The target is the microcin-D immunity protein of Gammaproteobacteria, or possibly one domain of it. The site spans several helices and an adjoining loop, and mixes charged side chains with aromatic and aliphatic ones. The binder is an antibody Fv.

Target sequence: MSKKLIDFARNFIASNIDADEFADPYIAMWKAERNARQLTIDGPDVDEASSSLFCLADSYNPDVRREEYELDDNALRTGVKATLEKFNLLHNV

Starting heavy and light variable domains: VH: QVQLVQSGAEVKKPGSSVKVSCKSSGGRANRGLISWVRQAPGQGLDWMGGIWRSVGEPAYAQKFQGRVTISADIFSNTAYMELNSLTSEDTAVYFCARLFISLEGAFIPVWGQGTTVTVSS VL: QSALTQPPAVSGTPGQRVTISCSGSDSSSADRYINWYQQFPGTAPKLLIYSNNKRLSVVPDRFSGSKSGTSASLAISGLQSEDEAEYYCAAWDKSIKEFVFGGGTQLTVL

In silico complex, binder last:
Amino acid sequence: MSKKLIDFARNFIASNIDADEFADPYIAMWKAERNARQLTIDGPDVDEASSSLFCLADSYNPDVRREEYELDDNALRTGVKATLEKFNLLHNV
Amino acid sequence: QVQLVQSGAEVKKPGSSVKVSCKSSGGRANRGLISWVRQAPGQGLDWMGGIWRSVGEPAYAQKFQGRVTISADIFSNTAYMELNSLTSEDTAVYFCARLFISLEGAFIPVWGQGTTVTVSS
Amino acid sequence: QSALTQPPAVSGTPGQRVTISCSGSDSSSADRYINWYQQFPGTAPKLLIYSNNKRLSVVPDRFSGSKSGTSASLAISGLQSEDEAEYYCAAWDKSIKEFVFGGGTQLTVL
Repeated sequence: MSKKLIDFARNFIASNIDADEFADPYIAMWKAERNARQLTIDGPDVDEASSSLFCLADSYNPDVRREEYELDDNALRTGVKATLEKFNLLHNV
Repeated sequence: QVQLVQSGAEVKKPGSSVKVSCKSSGGRANRGLISWVRQAPGQGLDWMGGIWRSVGEPAYAQKFQGRVTISADIFSNTAYMELNSLTSEDTAVYFCARLFISLEGAFIPVWGQGTTVTVSS
Repeated sequence: QSALTQPPAVSGTPGQRVTISCSGSDSSSADRYINWYQQFPGTAPKLLIYSNNKRLSVVPDRFSGSKSGTSASLAISGLQSEDEAEYYCAAWDKSIKEFVFGGGTQLTVL
């Protein structure tokens, strides 16, 4: 079921949804998969990728008064894309 | 603008437990890894573990595994660290801290004021 | 205990440039992102540098960080008496999933 997390992230970097539509739902989905013990089912690379995306989503802050080390929409999108590229998950061919 | 405020100093007897609280204010609620770091007198810093508040997932340093319990109450924006089976070696200042993990590593931009725990017979 | 090694002490005179080193123990340390903390006696540590070389906007620009391979450095130019403190490097260690501090370096301003 970690495929759903990755597909959701692909939808975000394709700009079909914005960061507000991505971050909180991603965290909720990740928590649900952790609770159902499904994070590891698609192997260690997908597990590491989905957990890295969780850390990025956790660091997103929509408020323009965000701290300089917090992520805005563009920084979150860039980070998610970089994570998917690192694990060869950018495309489902 | 994020602030972490800890509970007051504690004096404990060997064999007992201590529970330190860390209340967050400002910033984005229920985000970040709230960590605990201790410093014995004249010594360096030891990361004890933390909790991802968004999901309630604790992580522990191997050195403290089995003796420390870290929890969070998302309702009150308060994290807790409980250390049991205290000895004089546990006399230290205990800091809570807000840790961030990103693609470019992890760092701690915000620290609590520290809670002194003294273990003496 | 710590995989990050710092000299226990360094010293300098006002106006000098000093460096504090932070060395990892193995090749996996080359992938780590180092951050630096300043601590005055009786106070909490304060973040100066994160992600090897990113300085917080509130930190004076005479503080800078760099990293090459398994070794990182904090540089302080134009040294001032108020810089006398303990300095820690730190990093997240992905292999053990722990945040690791160096042993600390006491900076004395002579």

Antibody residues carry the prefix H: or L: and are numbered sequentially along each chain; residues without a prefix belong to the target. Each variant is built on and compared with the reference, the best design up to that point. All structures and binding effects here are computed, and however plausible, none has been measured.

## Variant 1: H:S102L

H:S102L is predicted to strengthen binding. In CDR-H3, H:Ser102 only grazes Leu56, whereas the longer leucine packs against Leu71. Exchanging a small polar group for a hydrocarbon probably buries more nonpolar surface. This variant becomes the reference.

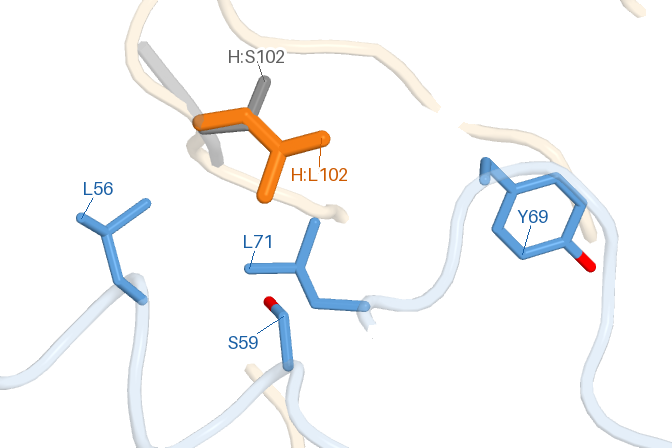
H:S102L near Leu56, Ser59, Tyr69 and Leu71, with the old side chain in gray, the new one in orange and target residues in blue. Each close-up shows one of several predicted models, with close polar atoms joined by dashes; the description keeps to bonds found in a majority of the models.

## Variant 2: H:L103S

At the next position, H:L103S is predicted to be neutral. The leucine rests on Leu56 and Gly79, while serine makes only glancing contact with these and Thr83. That packing seems to contribute little, although it is so near the previous site. The reference keeps H:Leu103.

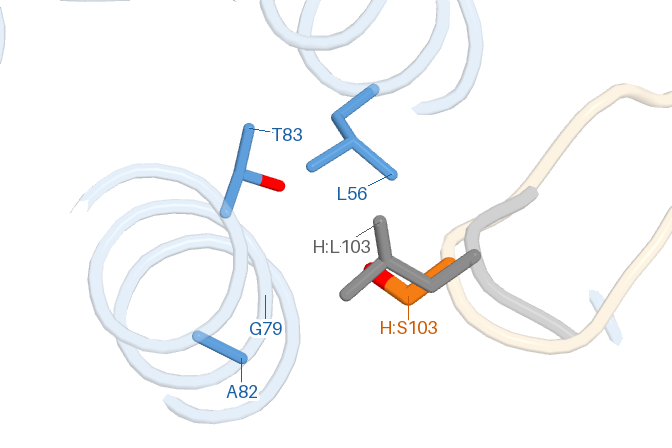
H:L103S with Leu56, Gly79, Ala82 and Thr83.

## Variant 3: H:G56D + H:F100L

With H:G56D + H:F100L, the modelled interface improves. In CDR-H2, the glycine has no stable contact, and the aspartate just brushes Arg34. In CDR-H3, H:Phe100 lies against Ser59, Tyr69 and Glu70; leucine retains only Tyr69. Meanwhile H:Arg98 gains a salt bridge to Glu70, and H:Arg31 and H:Glu57 stop packing on Ile27 and Arg34, respectively.

Removing the ring may give the arginine access to Glu70, and an acid near Arg34 may help too, but their effects cannot be separated. Both mutations enter the reference.

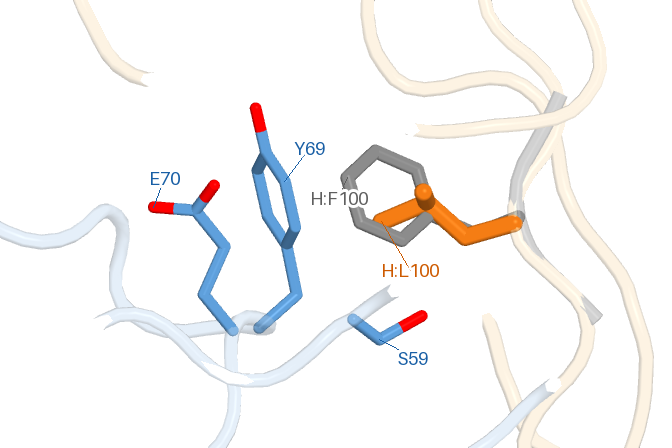
H:F100L with Ser59, Tyr69 and Glu70.

## Variant 4: H:L100A

H:L100A is predicted to bind far worse. Alanine hardly reaches Tyr69, and L:Leu56 also loses its packing on that ring; a new contact between H:Leu103 and the target's Leu56 does not compensate. Position 100 apparently needs enough bulk to support the cluster around Tyr69, so leucine stays.

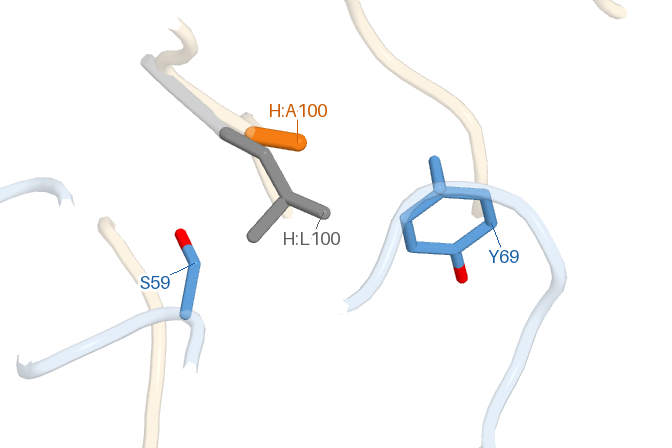
H:L100A with Ser59 and Tyr69.

## Variant 5: H:R31L + H:I101V

The pair H:R31L + H:I101V is predicted to weaken binding. In CDR-H1, H:Arg31 forms salt bridges with Asp24 and Asp58, and leucine replaces these with packing on Ser59. In CDR-H3, valine touches Cys55 as isoleucine did. Lost charge pairing is the likelier cause, though the shorter valine may contribute. Neither mutation is kept.

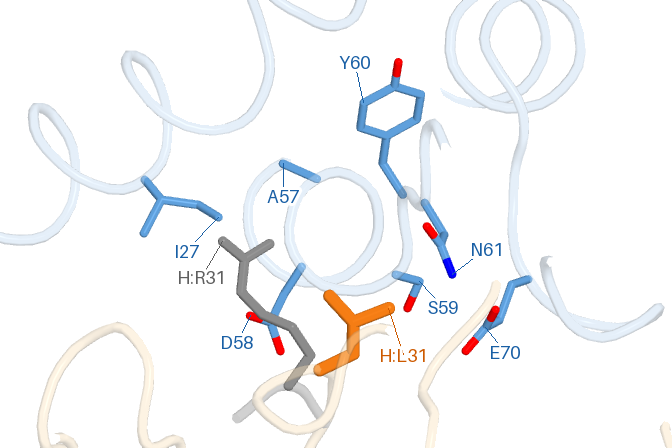
H:R31L amid target residues including Ile27, Asp58, Ser59 and Tyr60.

## Variant 6: H:V55D + L:L56N

The modelled interface deteriorates sharply with H:V55D + L:L56N. H:Val55, in CDR-H2, nestles against Trp30, Lys31 and Phe54, and its backbone hydrogen-bonds to Arg34. Aspartate trades all this for a salt bridge to Arg34. In CDR-L2, asparagine gives up most of the leucine's contact with Glu68 and Tyr69.

H:Arg31 gains contacts with Ile27 and the backbone of Ala57 and Asp58, but the H:Ser54–Asp58 hydrogen bond and H:Arg98–Glu70 salt bridge disappear. Two nonpolar contacts are disrupted together, so either could be responsible. The reference stands.

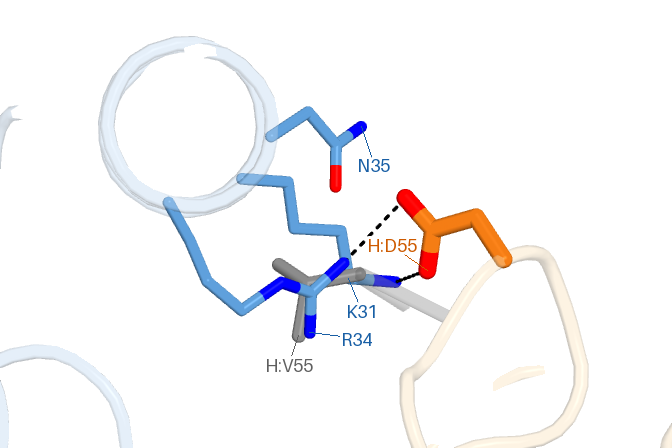
H:V55D with Lys31, Arg34 and Asn35, the old binder superimposed on the new pose.

## Variant 7: H:S54A

H:S54A leaves predicted binding about the same. This CDR-H2 serine hydrogen-bonds to Asp58, whereas alanine only skims Ile27, Lys31 and Asp58. The bond seems dispensable, perhaps because Asp58 has other partners in H:Arg31 and H:Gly32. The mutation is not adopted.

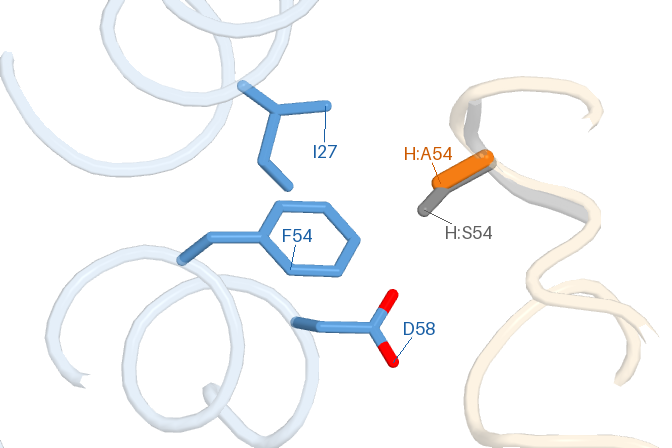
H:S54A with Ile27, Phe54 and Asp58.

## Variant 8: H:V55D + H:I101Y

H:V55D + H:I101Y is predicted to be strongly deleterious. The aspartate again pairs with Arg34, this time also touching Lys31, but Trp30 and Phe54 lose their partner. Tyrosine preserves the contact with Cys55. Elsewhere, H:Leu103 gains packing on Leu56 and Gly79, and L:Lys94 a salt bridge to Glu48.

The recurring loss suggests that a charge suits this aromatic patch poorly, although the bulky tyrosine could share the blame. Both mutations are dropped.

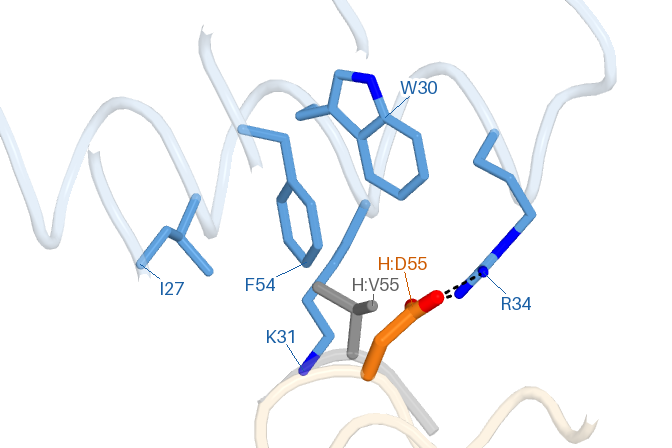
H:V55D with Ile27, Trp30, Lys31, Arg34 and Phe54.

## Variant 9: H:R31S + H:G32Y

For H:R31S + H:G32Y, the prediction is much worse binding. Neither new residue holds a contact, so the arginine's salt bridges and the glycine's backbone hydrogen bond to Asp58 vanish. The antibody shifts on the target, H:Ser54 releases Asp58, and H:Val55 loses Trp30 and its bond to Arg34. Tyrosine may not fit where glycine lay close to the surface, but the missing charge is also a candidate. The reference is unchanged.

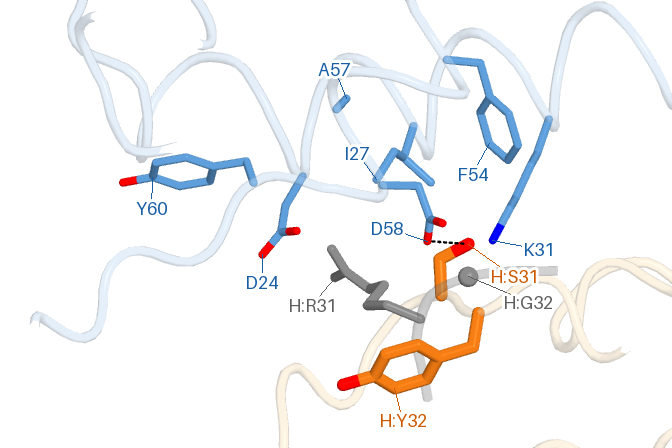
H:R31S + H:G32Y with target residues including Asp24, Ile27, Phe54 and Asp58.

## Variant 10: H:W52N

On its own, H:W52N is predicted to diminish binding greatly. The broad indole of this CDR-H2 tryptophan covers Phe54, Cys55 and Asp58, while asparagine reaches only Phe54. A small amide presumably leaves too much of this surface uncovered. Tryptophan is retained.

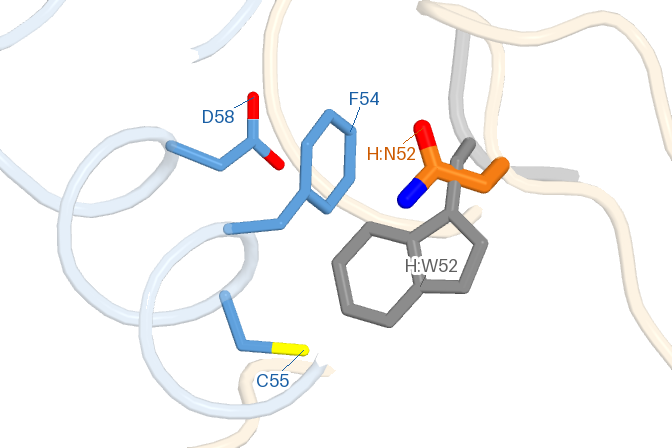
H:W52N with Phe54, Cys55 and Asp58.

## Variant 11: H:D56E + H:L102T

H:D56E + H:L102T is predicted to bind worse. Glutamate makes a salt bridge to Lys31, where aspartate merely approached Arg34. Threonine, however, loses Leu71 and only grazes Leu56, as the original serine did, while H:Leu103 gains packing on Leu56 and Gly79. Given variant 1, losing Leu71 probably outweighs these gains. Neither mutation carries forward.

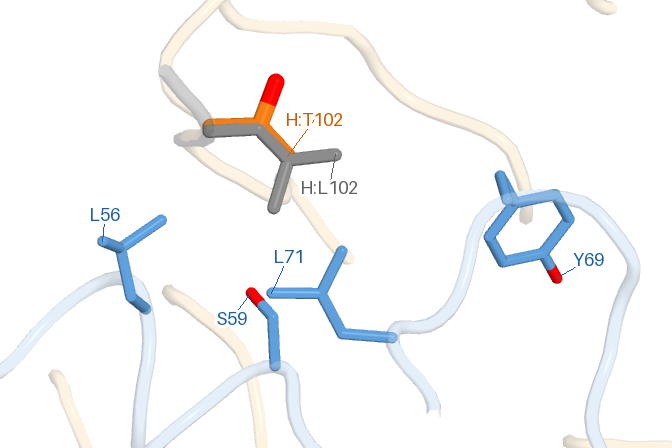
H:L102T with Leu56, Ser59, Tyr69 and Leu71.

## Variant 12: H:L100N + H:V110Y

Combining H:L100N + H:V110Y is predicted to weaken binding substantially. Asparagine still lies against Tyr69, but the tyrosine at 110, also in CDR-H3, loses the valine's light contact with that ring. H:Leu102 moves from Leu71 to Tyr69, and the H:Arg28–Asp24 salt bridge breaks. A polar amide may be a poor partner for the ring, or the new tyrosine may disturb the loop. The reference remains as it is.

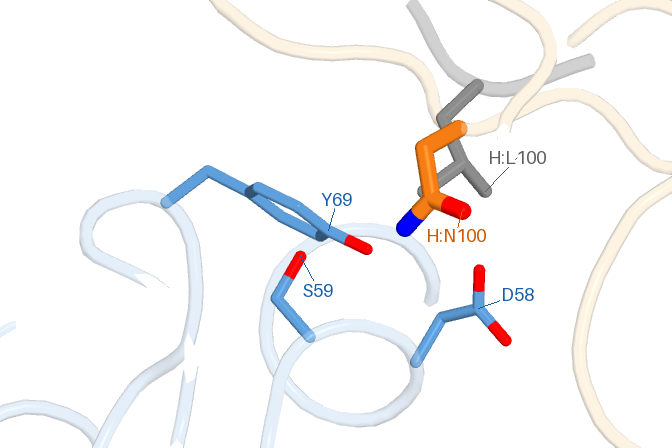
H:L100N with Asp58, Ser59 and Tyr69, the old binder overlaid on the new pose.

## Variant 13: L:S57T

The computed effect of L:S57T is neutral. At this CDR-L2 position, serine and threonine both hydrogen-bond to Glu68 through backbone and side chain. The hydroxyl is conserved and the extra methyl seems to add nothing, so serine stays.

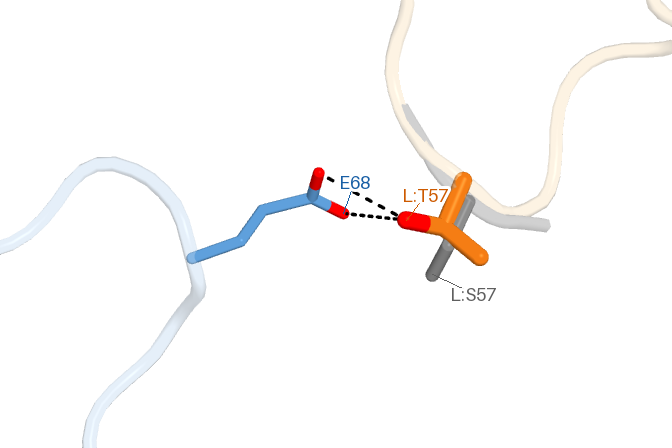
L:S57T with Glu68.

## Variant 14: H:R31N + H:L102Y

With H:R31N + H:L102Y, the modelled interface deteriorates. Asparagine touches Asp58 but cannot form the arginine's salt bridges. Tyrosine keeps Leu71, adds Leu56 and Ser59, and hydrogen-bonds to the backbone of Tyr69, while L:Leu56 loses its packing on that residue. The missing charge is again a plausible cause, and the tyrosine's own effect is unresolved. The pair is discarded.

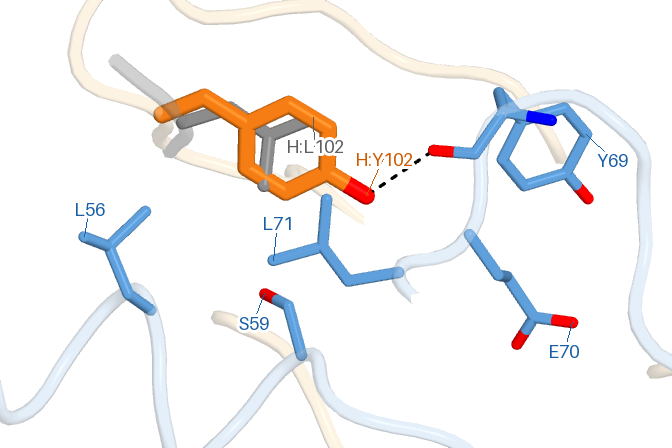
H:L102Y with Leu56, Ser59, Tyr69, Glu70 and Leu71.

## Variant 15: H:P109N

H:P109N is predicted to be highly deleterious. Asparagine maintains the proline's packing on Tyr69 and even adds a hydrogen bond to it, so the contacts do not explain the result. Proline restricts the backbone and may hold CDR-H3 in a useful shape. It remains in the reference.

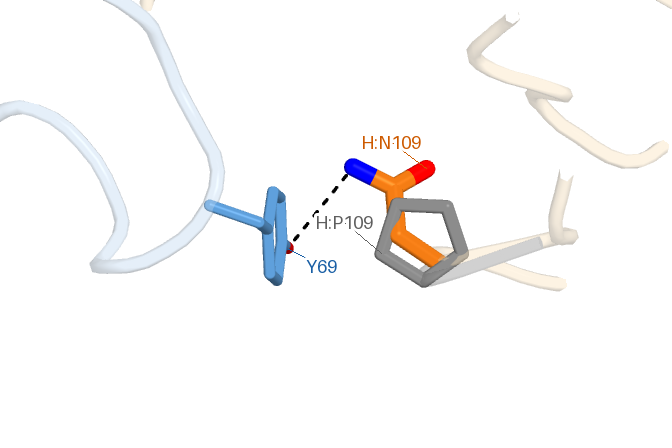
H:P109N with Tyr69.

## Variant 16: H:V55T

The mutation H:V55T is predicted to diminish binding. Threonine still packs against Lys31 and Phe54 but loses Trp30, and its backbone hydrogen bond switches from Arg34 to Lys31. H:Ser54 and H:Glu57 pick up packing on Ile27 and Arg34, respectively. Because threonine is nearly valine's shape, this single change points to a preference for nonpolar character, consistent with both aspartate variants. Valine is kept.

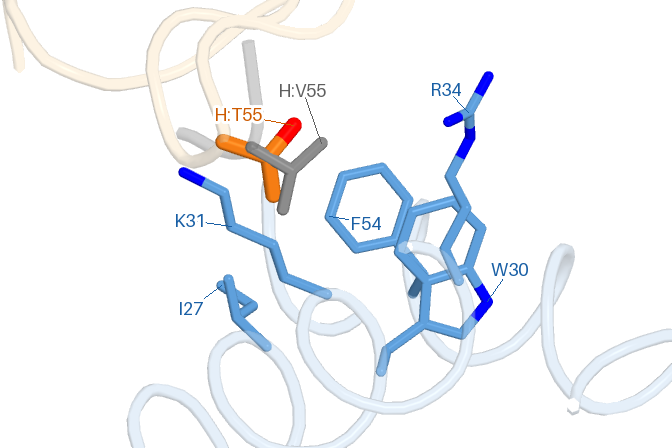
H:V55T with Ile27, Trp30, Lys31, Arg34 and Phe54.

## Variant 17: L:R55K

L:R55K makes no appreciable difference to predicted binding. Both side chains are positive, and both barely reach Glu68 from CDR-L2, so there is little interaction to alter. The reference keeps arginine.

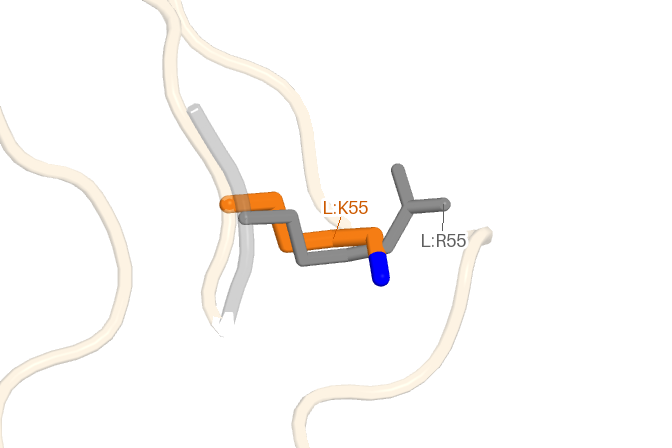
L:R55K, with no target residue near enough to be drawn.

## What the predictions favor

The best design overall is variant 3, carrying H:G56D + H:F100L + H:S102L. It is predicted to bind far better than the starting antibody, and its interface is modelled with confidence.

Final sequence: VH: QVQLVQSGAEVKKPGSSVKVSCKSSGGRANRGLISWVRQAPGQGLDWMGGIWRSVDEPAYAQKFQGRVTISADIFSNTAYMELNSLTSEDTAVYFCARLLILLEGAFIPVWGQGTTVTVSS VL: QSALTQPPAVSGTPGQRVTISCSGSDSSSADRYINWYQQFPGTAPKLLIYSNNKRLSVVPDRFSGSKSGTSASLAISGLQSEDEAEYYCAAWDKSIKEFVFGGGTQLTVL

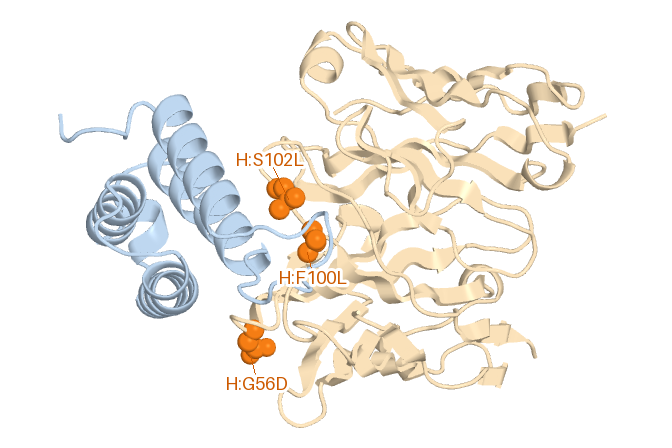
The whole final complex, with the target in pale blue, the binder in pale orange and side chains that differ from the start as orange spheres.

On the target's loop, the predictions favor a nonpolar collar around Tyr69, formed by H:Leu100, H:Phe107, H:Pro109, L:Tyr50 and L:Leu56, with H:Leu102 reaching Leu71. On the helices, they favor a large aromatic side chain at H:52 over Phe54 and Cys55, and a small hydrophobic one at H:55 against Trp30, Lys31 and Phe54.

Around these patches, H:Arg28 pairs with Asp24, H:Arg31 with Asp24 and Asp58, H:Arg98 with Glu70, and H:Glu57 with Arg34. Arginine at H:31 and glycine at H:32 look worth preserving, although they are only ever changed alongside another residue. H:54, H:103, L:55 and L:57 tolerate the substitutions tried.

The predictions argue against shrinking H:52 or H:100 to small side chains, making H:55 polar, or replacing H:Pro109. Above all, they disfavor giving up nonpolar packing at these central positions for an extra salt bridge or hydrogen bond.